Reshaping a minibinder against a DUF1854 domain-containing protein

The surface covered by the binder spanned several strands and loops of the target, a DUF1854 domain-containing protein from Verrucomicrobiota. It presented aromatic rings and leucines, with acidic and basic side chains scattered around them. All structures and binding outcomes here were predicted by a model, not measured.

Target: MDQTISLYRDAWGQLMMEQEGKHSHVFLKPCFPWSEPERHLSLRDKEGVELAVVENLNDLDEESREAANAELKQARFCFEITGIESVERDFELRVWKVRTSEGPRRFLTHLDTWPLKLPGGVLILRDLAGDLYRVSDPDKLDKKSGKLFWAFRD

Starting binder: MSELQRMLNELDIMYSMMQAAEKDPEIAERIIEGRLAPIILDTLEYYERQFRRLERRYRDDPEMLEEIREAREKARAIREAVERLRR

Predicted complex (target, then binder):
């Protein structure tokens, strides 16, 4: 059975799905936003009716995957962490209290979330809302912040 | 992992957010004033539709039906907790 789904953006920037010749404006939402944010992706119309599910982004052709990724990366804030006040476990979550270049912030991550290492030693954390927190130079954090952050780099 | 088990795991995460919010007003504010509350509520609405579908599929399986009922109760508790934070 051919269940090919094609995703693209129209001239107005809307995410469109084509399936069996039918074109629909769709909204892409993970079924499991925190545990599996890039798998089991629900494609819904504006009324919330599920039209299809993409089990994995790798099941899509390149153009469709790029359109899906762009949709998943909707306006996310990326904050520069300049210091860490505390990192505490609370049940199934980790509570981060940090200083950023835009002021103090608190955010939540899952216990299994670890910083992503980028080239140049940059570390990225993604919180449960999808906001990004960046440490551009971990070696320039004060000693307390570095020690707290280092414990969670593994 | 089954679809229901994935939903239960996700509900546990949402429940943990509510418990953290009860202990920390700044976390509560982030959930309510940020993007988390709409995502939680939208996900719970979607799960209610899936619970109905799963109940029909497993109508002859009392153990599965009980597990679905418990998941729906947890989802309701989370929704109520979000509403309490808004006040």
């Amino acid at each position: 059975m051919d269940q090919t789904i094609s995703l693209y953006r129209d001239a107005w920037g809307q995410l469109m799905m084509e399936q069996e010749g039918k074109h629909s404006h769709v909204f892409l939402k993970p079924c499991f936003p925190w545990s599996e944010p890039e798998r089991h992706l629900s494609l819904r119309d504006k009324e919330g009716v599920e039209l299809a599910v993409v089990e994995n982004l790798n099941d899509l052709d390149e153009e469709s995957r790029e359109a899906a990724n762009a949709e998943l990366k909707q306006a996310r804030f990326c904050f520069e962490i300049t210091g860490i006040e505390s990192v505490e476990r609370d049940f199934e979550l980790r509570v981060w209290k940090v200083r950023t270049s835009e002021g103090p912030r608190r955010f939540l991550t899952h216990l299994d979330t670890w910083p992503l290492k980028l080239p140049g030693g940059v570390l990225i954390l993604r919180d449960l809302a999808g906001d990004l927190y960046r440490v551009s130079d971990p070696d320039k954090l004060d000693k307390k912040s570095g020690k707290l952050f280092w414990a969670f780099r593994d | 992992m089954s679809e229901l088990q994935r939903m239960l795991n996700e509900l546990d995460i949402m429940y943990s957010m509510m418990q953290a919010a009860e202990k920390d007003p700044e976390i509560a504010e982030r959930i309510i004033e940020g993007r988390l509350a709409p995502i939680i509520l939208d996900t719970l609405e979607y799960y209610e539709r899936q619970f109905r579908r799963l109940e029909r599929r497993y109508r002859d399986d009392p153990e599965m039906l009980e597990e679905i009922r418990e998941a729906r109760e947890k989802a309701r508790a989370i929704r109520e907790a979000v509403e309490r934070l808004r006040r």

The 87-residue binder met this surface with three helices. From the first, Glu10, Ile13, Met14 and Met17 gathered around target Trp34, as did Leu36, Ile39 and Ile40 from the third. The second helix lay against target Arg106 and Leu108. Each variant was made from the best design so far, the incumbent, and compared with it.

For A20L, K23E, I27L and R30Q together, predicted affinity was essentially flat. In the first helix, Leu20 reached target Phe91, Leu93, Val95 and Leu108, but Glu23 turned a salt bridge with target Asp90 into a pairing of like charges. In the second, Leu27 stayed on target Leu108, while Gln30 gave up salt bridges to target Asp127 and Asp131 and escaped the like charge of Arg105. Gains and losses may have cancelled, and the starting design stayed.

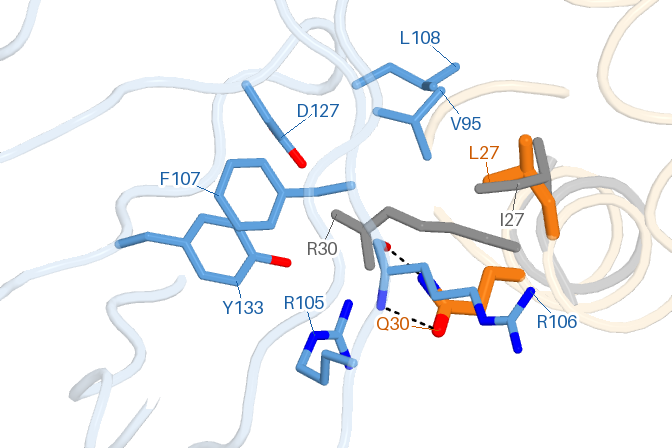
R30Q and I27L near target Arg105, Arg106, Leu108 and Asp127, with old side chains gray, new ones orange and target residues blue. These views use one predicted model apiece and draw its polar contacts as dashes; the text goes by what most predictions agree on, which may be fewer bonds.

Bearing the E10N and I39K replacements, the binder was predicted to bind far less strongly. Glu10 had lain along target Phe32, Pro33 and Trp34, hydrogen bonding to the backbone of Trp34 and Ser35 and to the Ser35 side chain. Ile39 had covered the same proline and tryptophan. The variant could not be placed reliably, so its contacts were unknown.

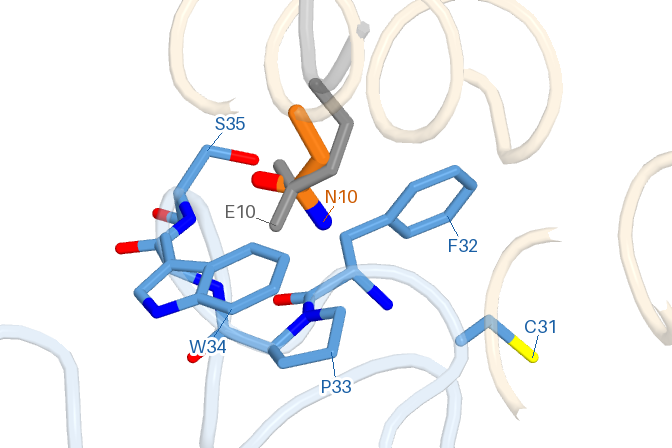
E10N beside target Phe32, Pro33, Trp34 and Ser35, with the variant laid onto the earlier design's pose.

The M17Y and Y46Q mutant was expected to bind less avidly than the incumbent. Tyr17 kept target Trp34 but lost the methionine's contact with Leu128. In the third helix, Tyr46 had rested on target Cys31, Arg44 and Glu50 and hydrogen bonded to that glutamate, whereas Gln46 only grazed the latter two. Thinner packing at either site could have accounted for the drop.

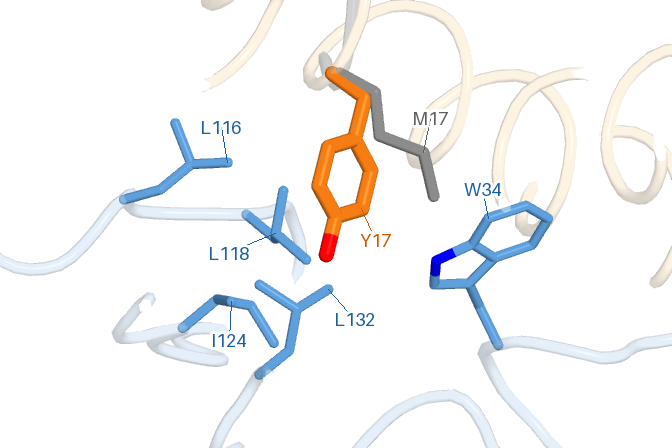
M17Y with target Trp34, Leu116, Leu118 and Leu132, the old binder laid onto the new pose.

With Q19V and I27M, predicted affinity hardly moved, and neither replacement was kept. Val19 lay on target Phe91 as the glutamine had, and Met27 took over the contact with target Leu108. Both positions seemed tolerant, although binder Leu36 slipped away from target Trp34 and Leu128.

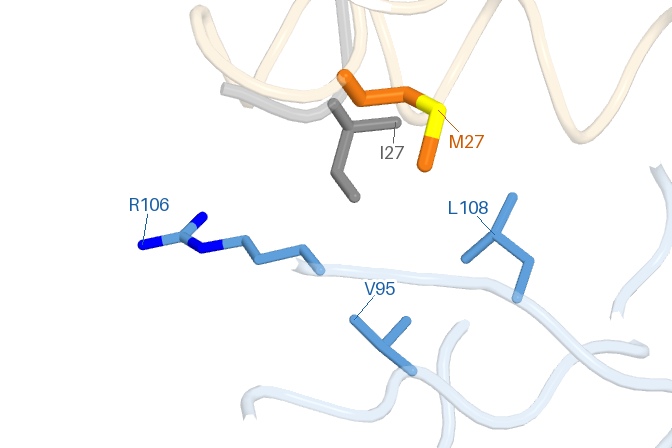
I27M beside target Val95, Arg106 and Leu108.

Carrying Q19R, R30Q, R35E and I39K, the binder was predicted to bind more strongly and became the incumbent. Arg19 added a salt bridge to target Asp90 while staying on Phe91. Gln30 kept a hydrogen bond to the target Arg106 backbone, again shedding both the salt bridges and the repulsion. Glu35 traded a hydrogen bond to the target Ala75 backbone for contact with Arg76, and Lys39 lay across target Pro33 and Trp34, presumably through its hydrocarbon stem.

Better charge matching was a plausible reason, though no single replacement could be credited. The tolerance of Lys39 here also cast suspicion on E10N in the earlier pair.

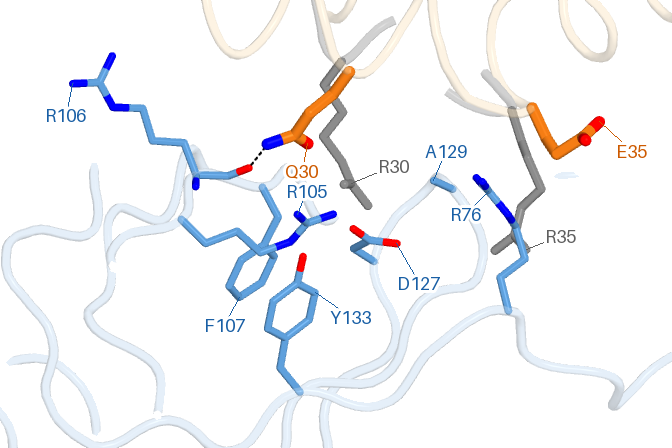
R30Q and R35E among target Arg76, Arg105, Arg106 and Asp127.

The E10I and L36R mutant was expected to bind far less avidly, and it yielded no dependable pose. An isoleucine side chain could not make the hydrogen bonds of Glu10, and arginine brought charge to where Leu36 had nestled against target Trp34, Leu128 and Ala129. Either could have been costly.

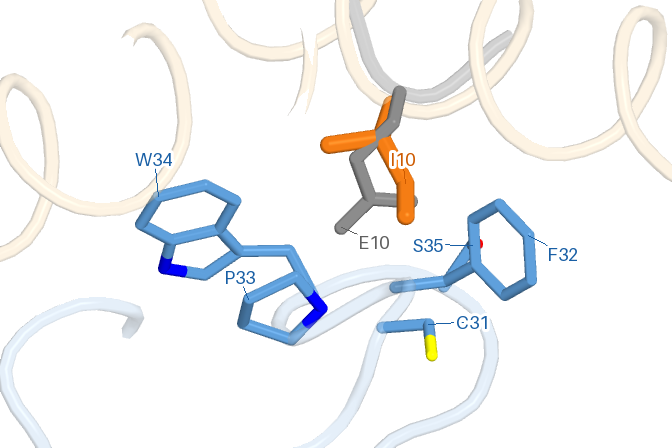
E10I beside target Phe32, Pro33, Trp34 and Ser35, with the variant laid onto the earlier design's pose.

For A20Y with L36M, predicted affinity went down. Tyr20 reached target Asp90 and Val95 in place of the alanine's contact with Leu108, and Met36 held target Leu128 and Ala129 but lost Trp34. Binder Tyr15 and Ser16 also let go of target Phe91, suggesting that the bulky ring had nudged the first helix.

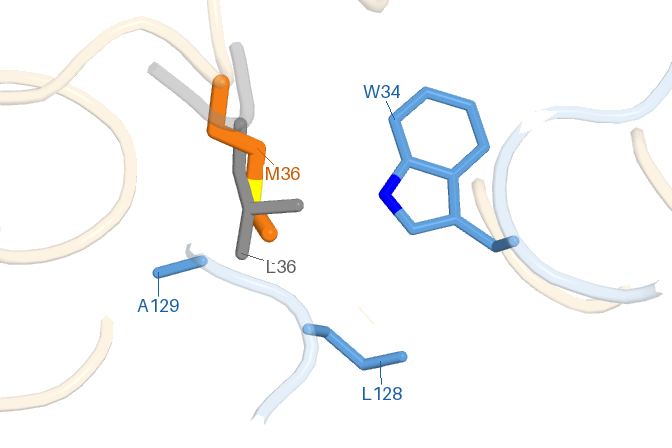
L36M beside target Trp34, Leu128 and Ala129.

With the E10Q, D12H, A20S and L36F replacements, the binder was predicted to bind much more weakly. Gln10 kept its packing and a hydrogen bond to target Ser35 but lost those to the loop backbone, and Phe36 no longer touched target Trp34. His12 and Ser20 gained hydrogen bonds to target Glu92 and Asp90 respectively, while binder Arg19 lost its salt bridge. The new polar contacts apparently could not offset a loosened hold on the tryptophan loop.

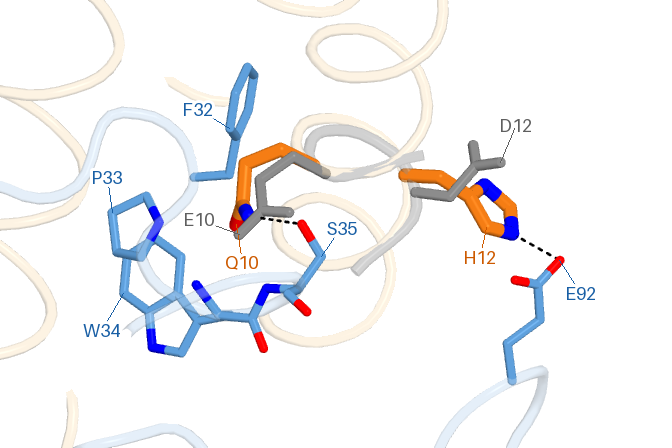
E10Q and D12H with target Phe32, Pro33, Trp34, Ser35 and Glu92.

The D12S and Q50R mutant was expected to bind more avidly, and both replacements were carried forward. Asp12 had sat close to the like charge of target Glu92, whereas Ser12 hydrogen bonded to it. Binder position 50 went from no stable contact to brushing target Cys31 and Glu50. Relief of repulsion seemed the likelier explanation, though the two were never separated.

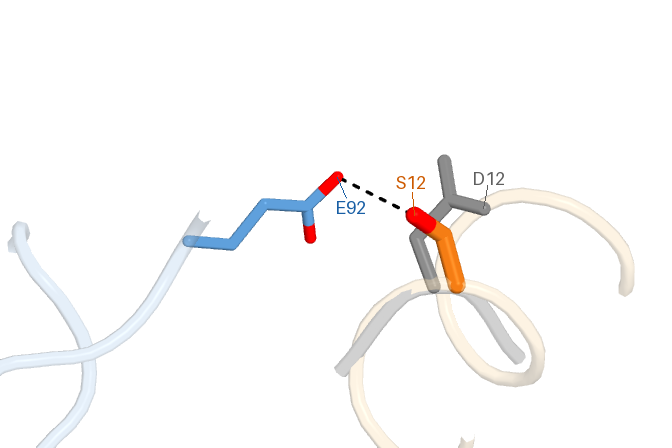
D12S beside target Glu92.

With E10Y and R50W, predicted affinity fell sharply, and no trustworthy pose emerged. Arg50 had only skimmed the target, so the more obvious suspect was a large ring replacing the carboxylate that Glu10 had offered to the target Trp34–Ser35 backbone.

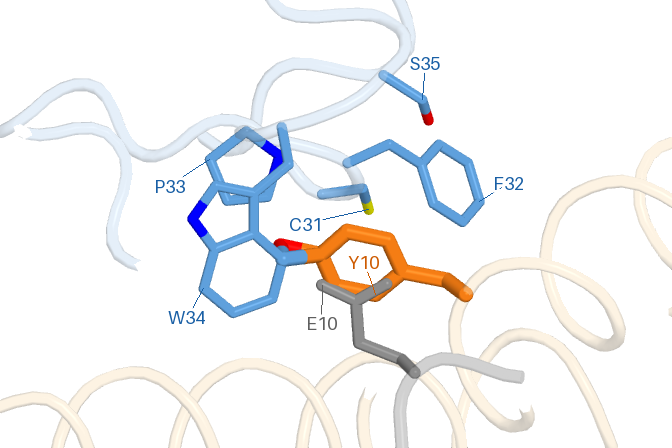
E10Y with target Cys31, Phe32, Pro33, Trp34 and Ser35.

Bearing M7W, Y15R, S16A and K23N, all in the first helix, the binder was predicted to bind less strongly. Trp7 made fuller contact with target Phe32, and Ala16 stayed on target Leu93. However, Arg15 lost the tyrosine's light touch on target Phe91, and Asn23 gave up the salt bridge to target Asp90, perhaps the greater cost.

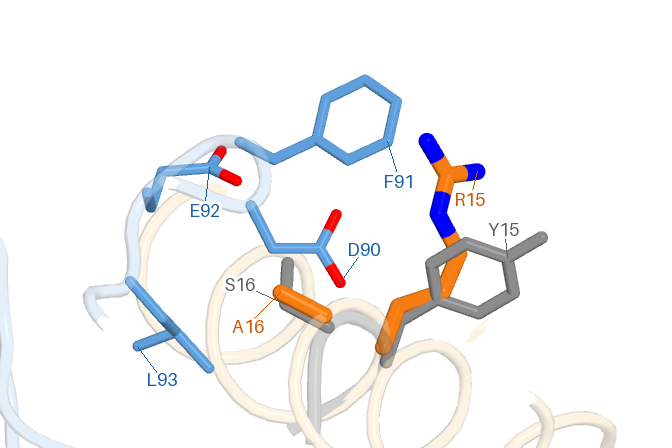
S16A and Y15R beside target Asp90, Phe91, Glu92 and Leu93.

The E10Y and A20N mutant was expected to bind far less avidly and could not be positioned with confidence. Ala20 had only grazed target Asp90 and Leu108. Since tyrosine at binder position 10 had now fared badly with two different partners, it was probably the cause.

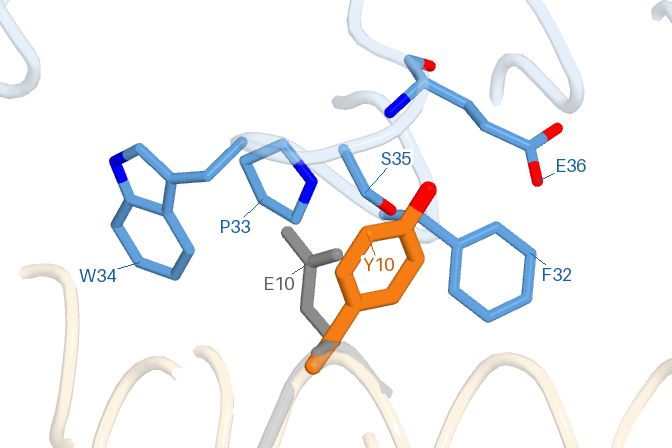
E10Y beside target Phe32, Trp34, Ser35 and Glu36, with the variant laid onto the earlier design's pose.

For R6Q, S16F, R19K and I40V, predicted affinity dropped steeply. Gln6 reduced a salt bridge with target Glu36 to a hydrogen bond and lost target His40. Lys19 came off target Phe91, and the shorter Val40 no longer reached target Trp34. Phe16 spread over target Glu92 and Leu93, while binder Ser12 lost its hydrogen bond to that glutamate. The damage may have been cumulative.

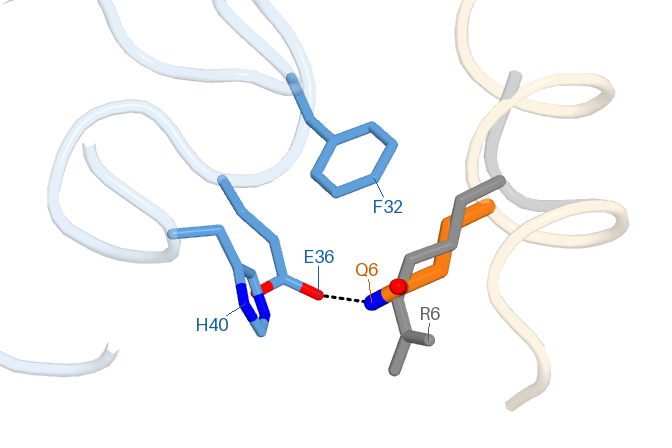
R6Q beside target Phe32, Glu36 and His40.

Carrying the R19H and Y47F replacements, the binder was predicted to bind more strongly and took over as incumbent. His19 stayed on target Phe91 and hydrogen bonded to Asp90, which Arg19 had no longer been engaging. Phe47 kept target Phe32 but, lacking the hydroxyl, lost a hydrogen bond to the Cys31 backbone. Binder Met7, Tyr15 and Ser16 gained contacts with target Phe32, Phe91 and Glu92 respectively, suggesting a better seated first helix.

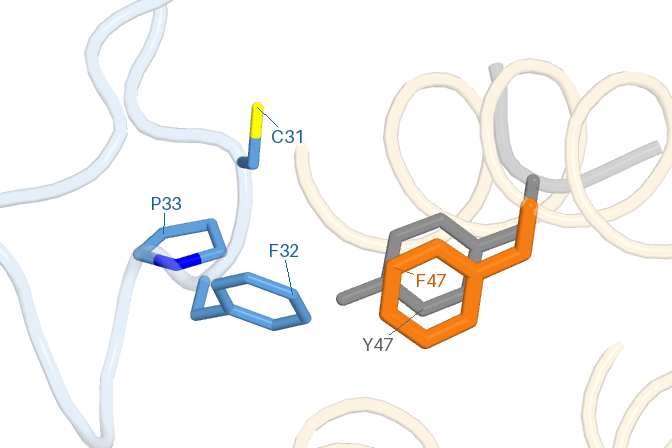
Y47F beside target Cys31, Phe32 and Pro33.

The I13T and H19N mutant was expected to bind less avidly. Ile13 had spanned target Trp34, Ser35 and His110, but the smaller, more polar threonine touched only the tryptophan. Asn19 kept target Phe91 without the hydrogen bond to Asp90, and the recent gains at binder Tyr15 and Ser16 disappeared. Both replacements may have mattered.

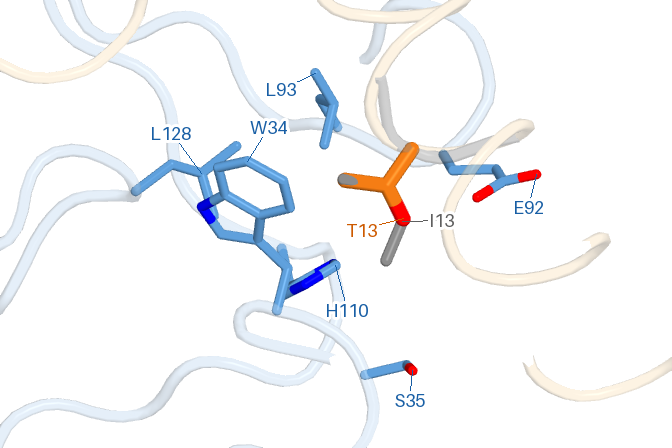
I13T among target Trp34, Ser35, Leu93 and His110.

With M14L and F47Y, predicted affinity declined. Leu14 still touched target Trp34, and Tyr47 recovered the hydrogen bond to the target Cys31 backbone, so the local contacts did not explain the result. Elsewhere, binder Ala20 and Thr43 gained contacts while Met7, Ser12 and Glu35 lost theirs, hinting at a shift in seating.

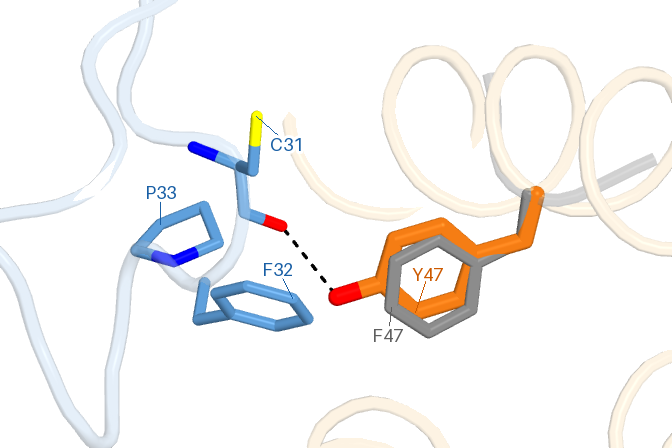
F47Y beside target Cys31, Phe32 and Pro33.

Bearing E10N, H19R, T43N and R52E, the binder was predicted to bind less strongly. Asn10 preserved the hydrogen bonds to target Trp34 and Ser35 but lost Pro33, showing that an amide could hold this loop in some settings. Arg19 lay on target Phe91 without bonding to Asp90. Asn43 stayed on target Pro33 and added hydrogen bonds to Trp34 and the Cys31 backbone, while position 52 made no lasting contact either way. Lost packing, including that of binder Tyr15 and Lys39, may have outweighed the added bonds.

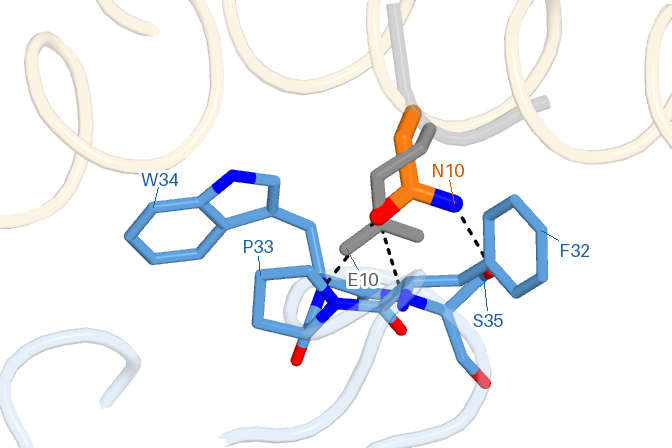
E10N beside target Phe32, Pro33, Trp34 and Ser35.

The best design overall was the one that emerged from R19H and Y47F. It differed from the start by D12S, Q19H, R30Q, R35E, I39K, Y47F and Q50R, had a confidently modelled interface, and was predicted to bind far more strongly.

Final binder: MSELQRMLNELSIMYSMMHAAEKDPEIAEQIIEGELAPKILDTLEYFERRFRRLERRYRDDPEMLEEIREAREKARAIREAVERLRR

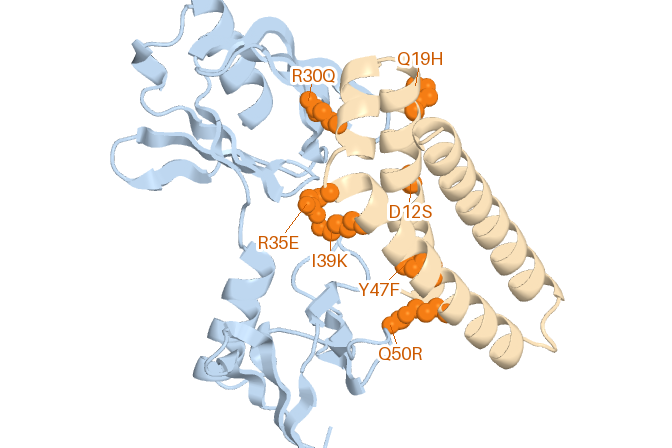
The whole final complex, with the target pale blue, the binder pale orange and the side chains that differ from the start as orange spheres.

Although replacements always came in groups, the predictions favored a close hold on the target loop from Phe32 to Ser35. That meant glutamate at binder position 10 to accept its hydrogen bonds, and nonpolar Ile13, Met14, Met17, Leu36 and Ile40 around target Trp34. Binder Tyr46 and Phe47 supplied rings alongside, and position 39 accepted lysine. Every variant that replaced Glu10 or Leu36 lost predicted affinity, as did those that shortened Ile13 or Ile40.

Around that core, the predictions favored complementary polar groups on the binder: Arg6 for target Glu36, Ser12 for Glu92, His19 and Lys23 for Asp90, neutral Gln30 near Arg105, and Glu35 for Arg76. Position 27 tolerated several nonpolar chains. The things to avoid appeared to be a bulky or nonpolar residue at position 10, like charges facing across the interface, and extra hydrogen bonds bought at the expense of packing on the tryptophan loop.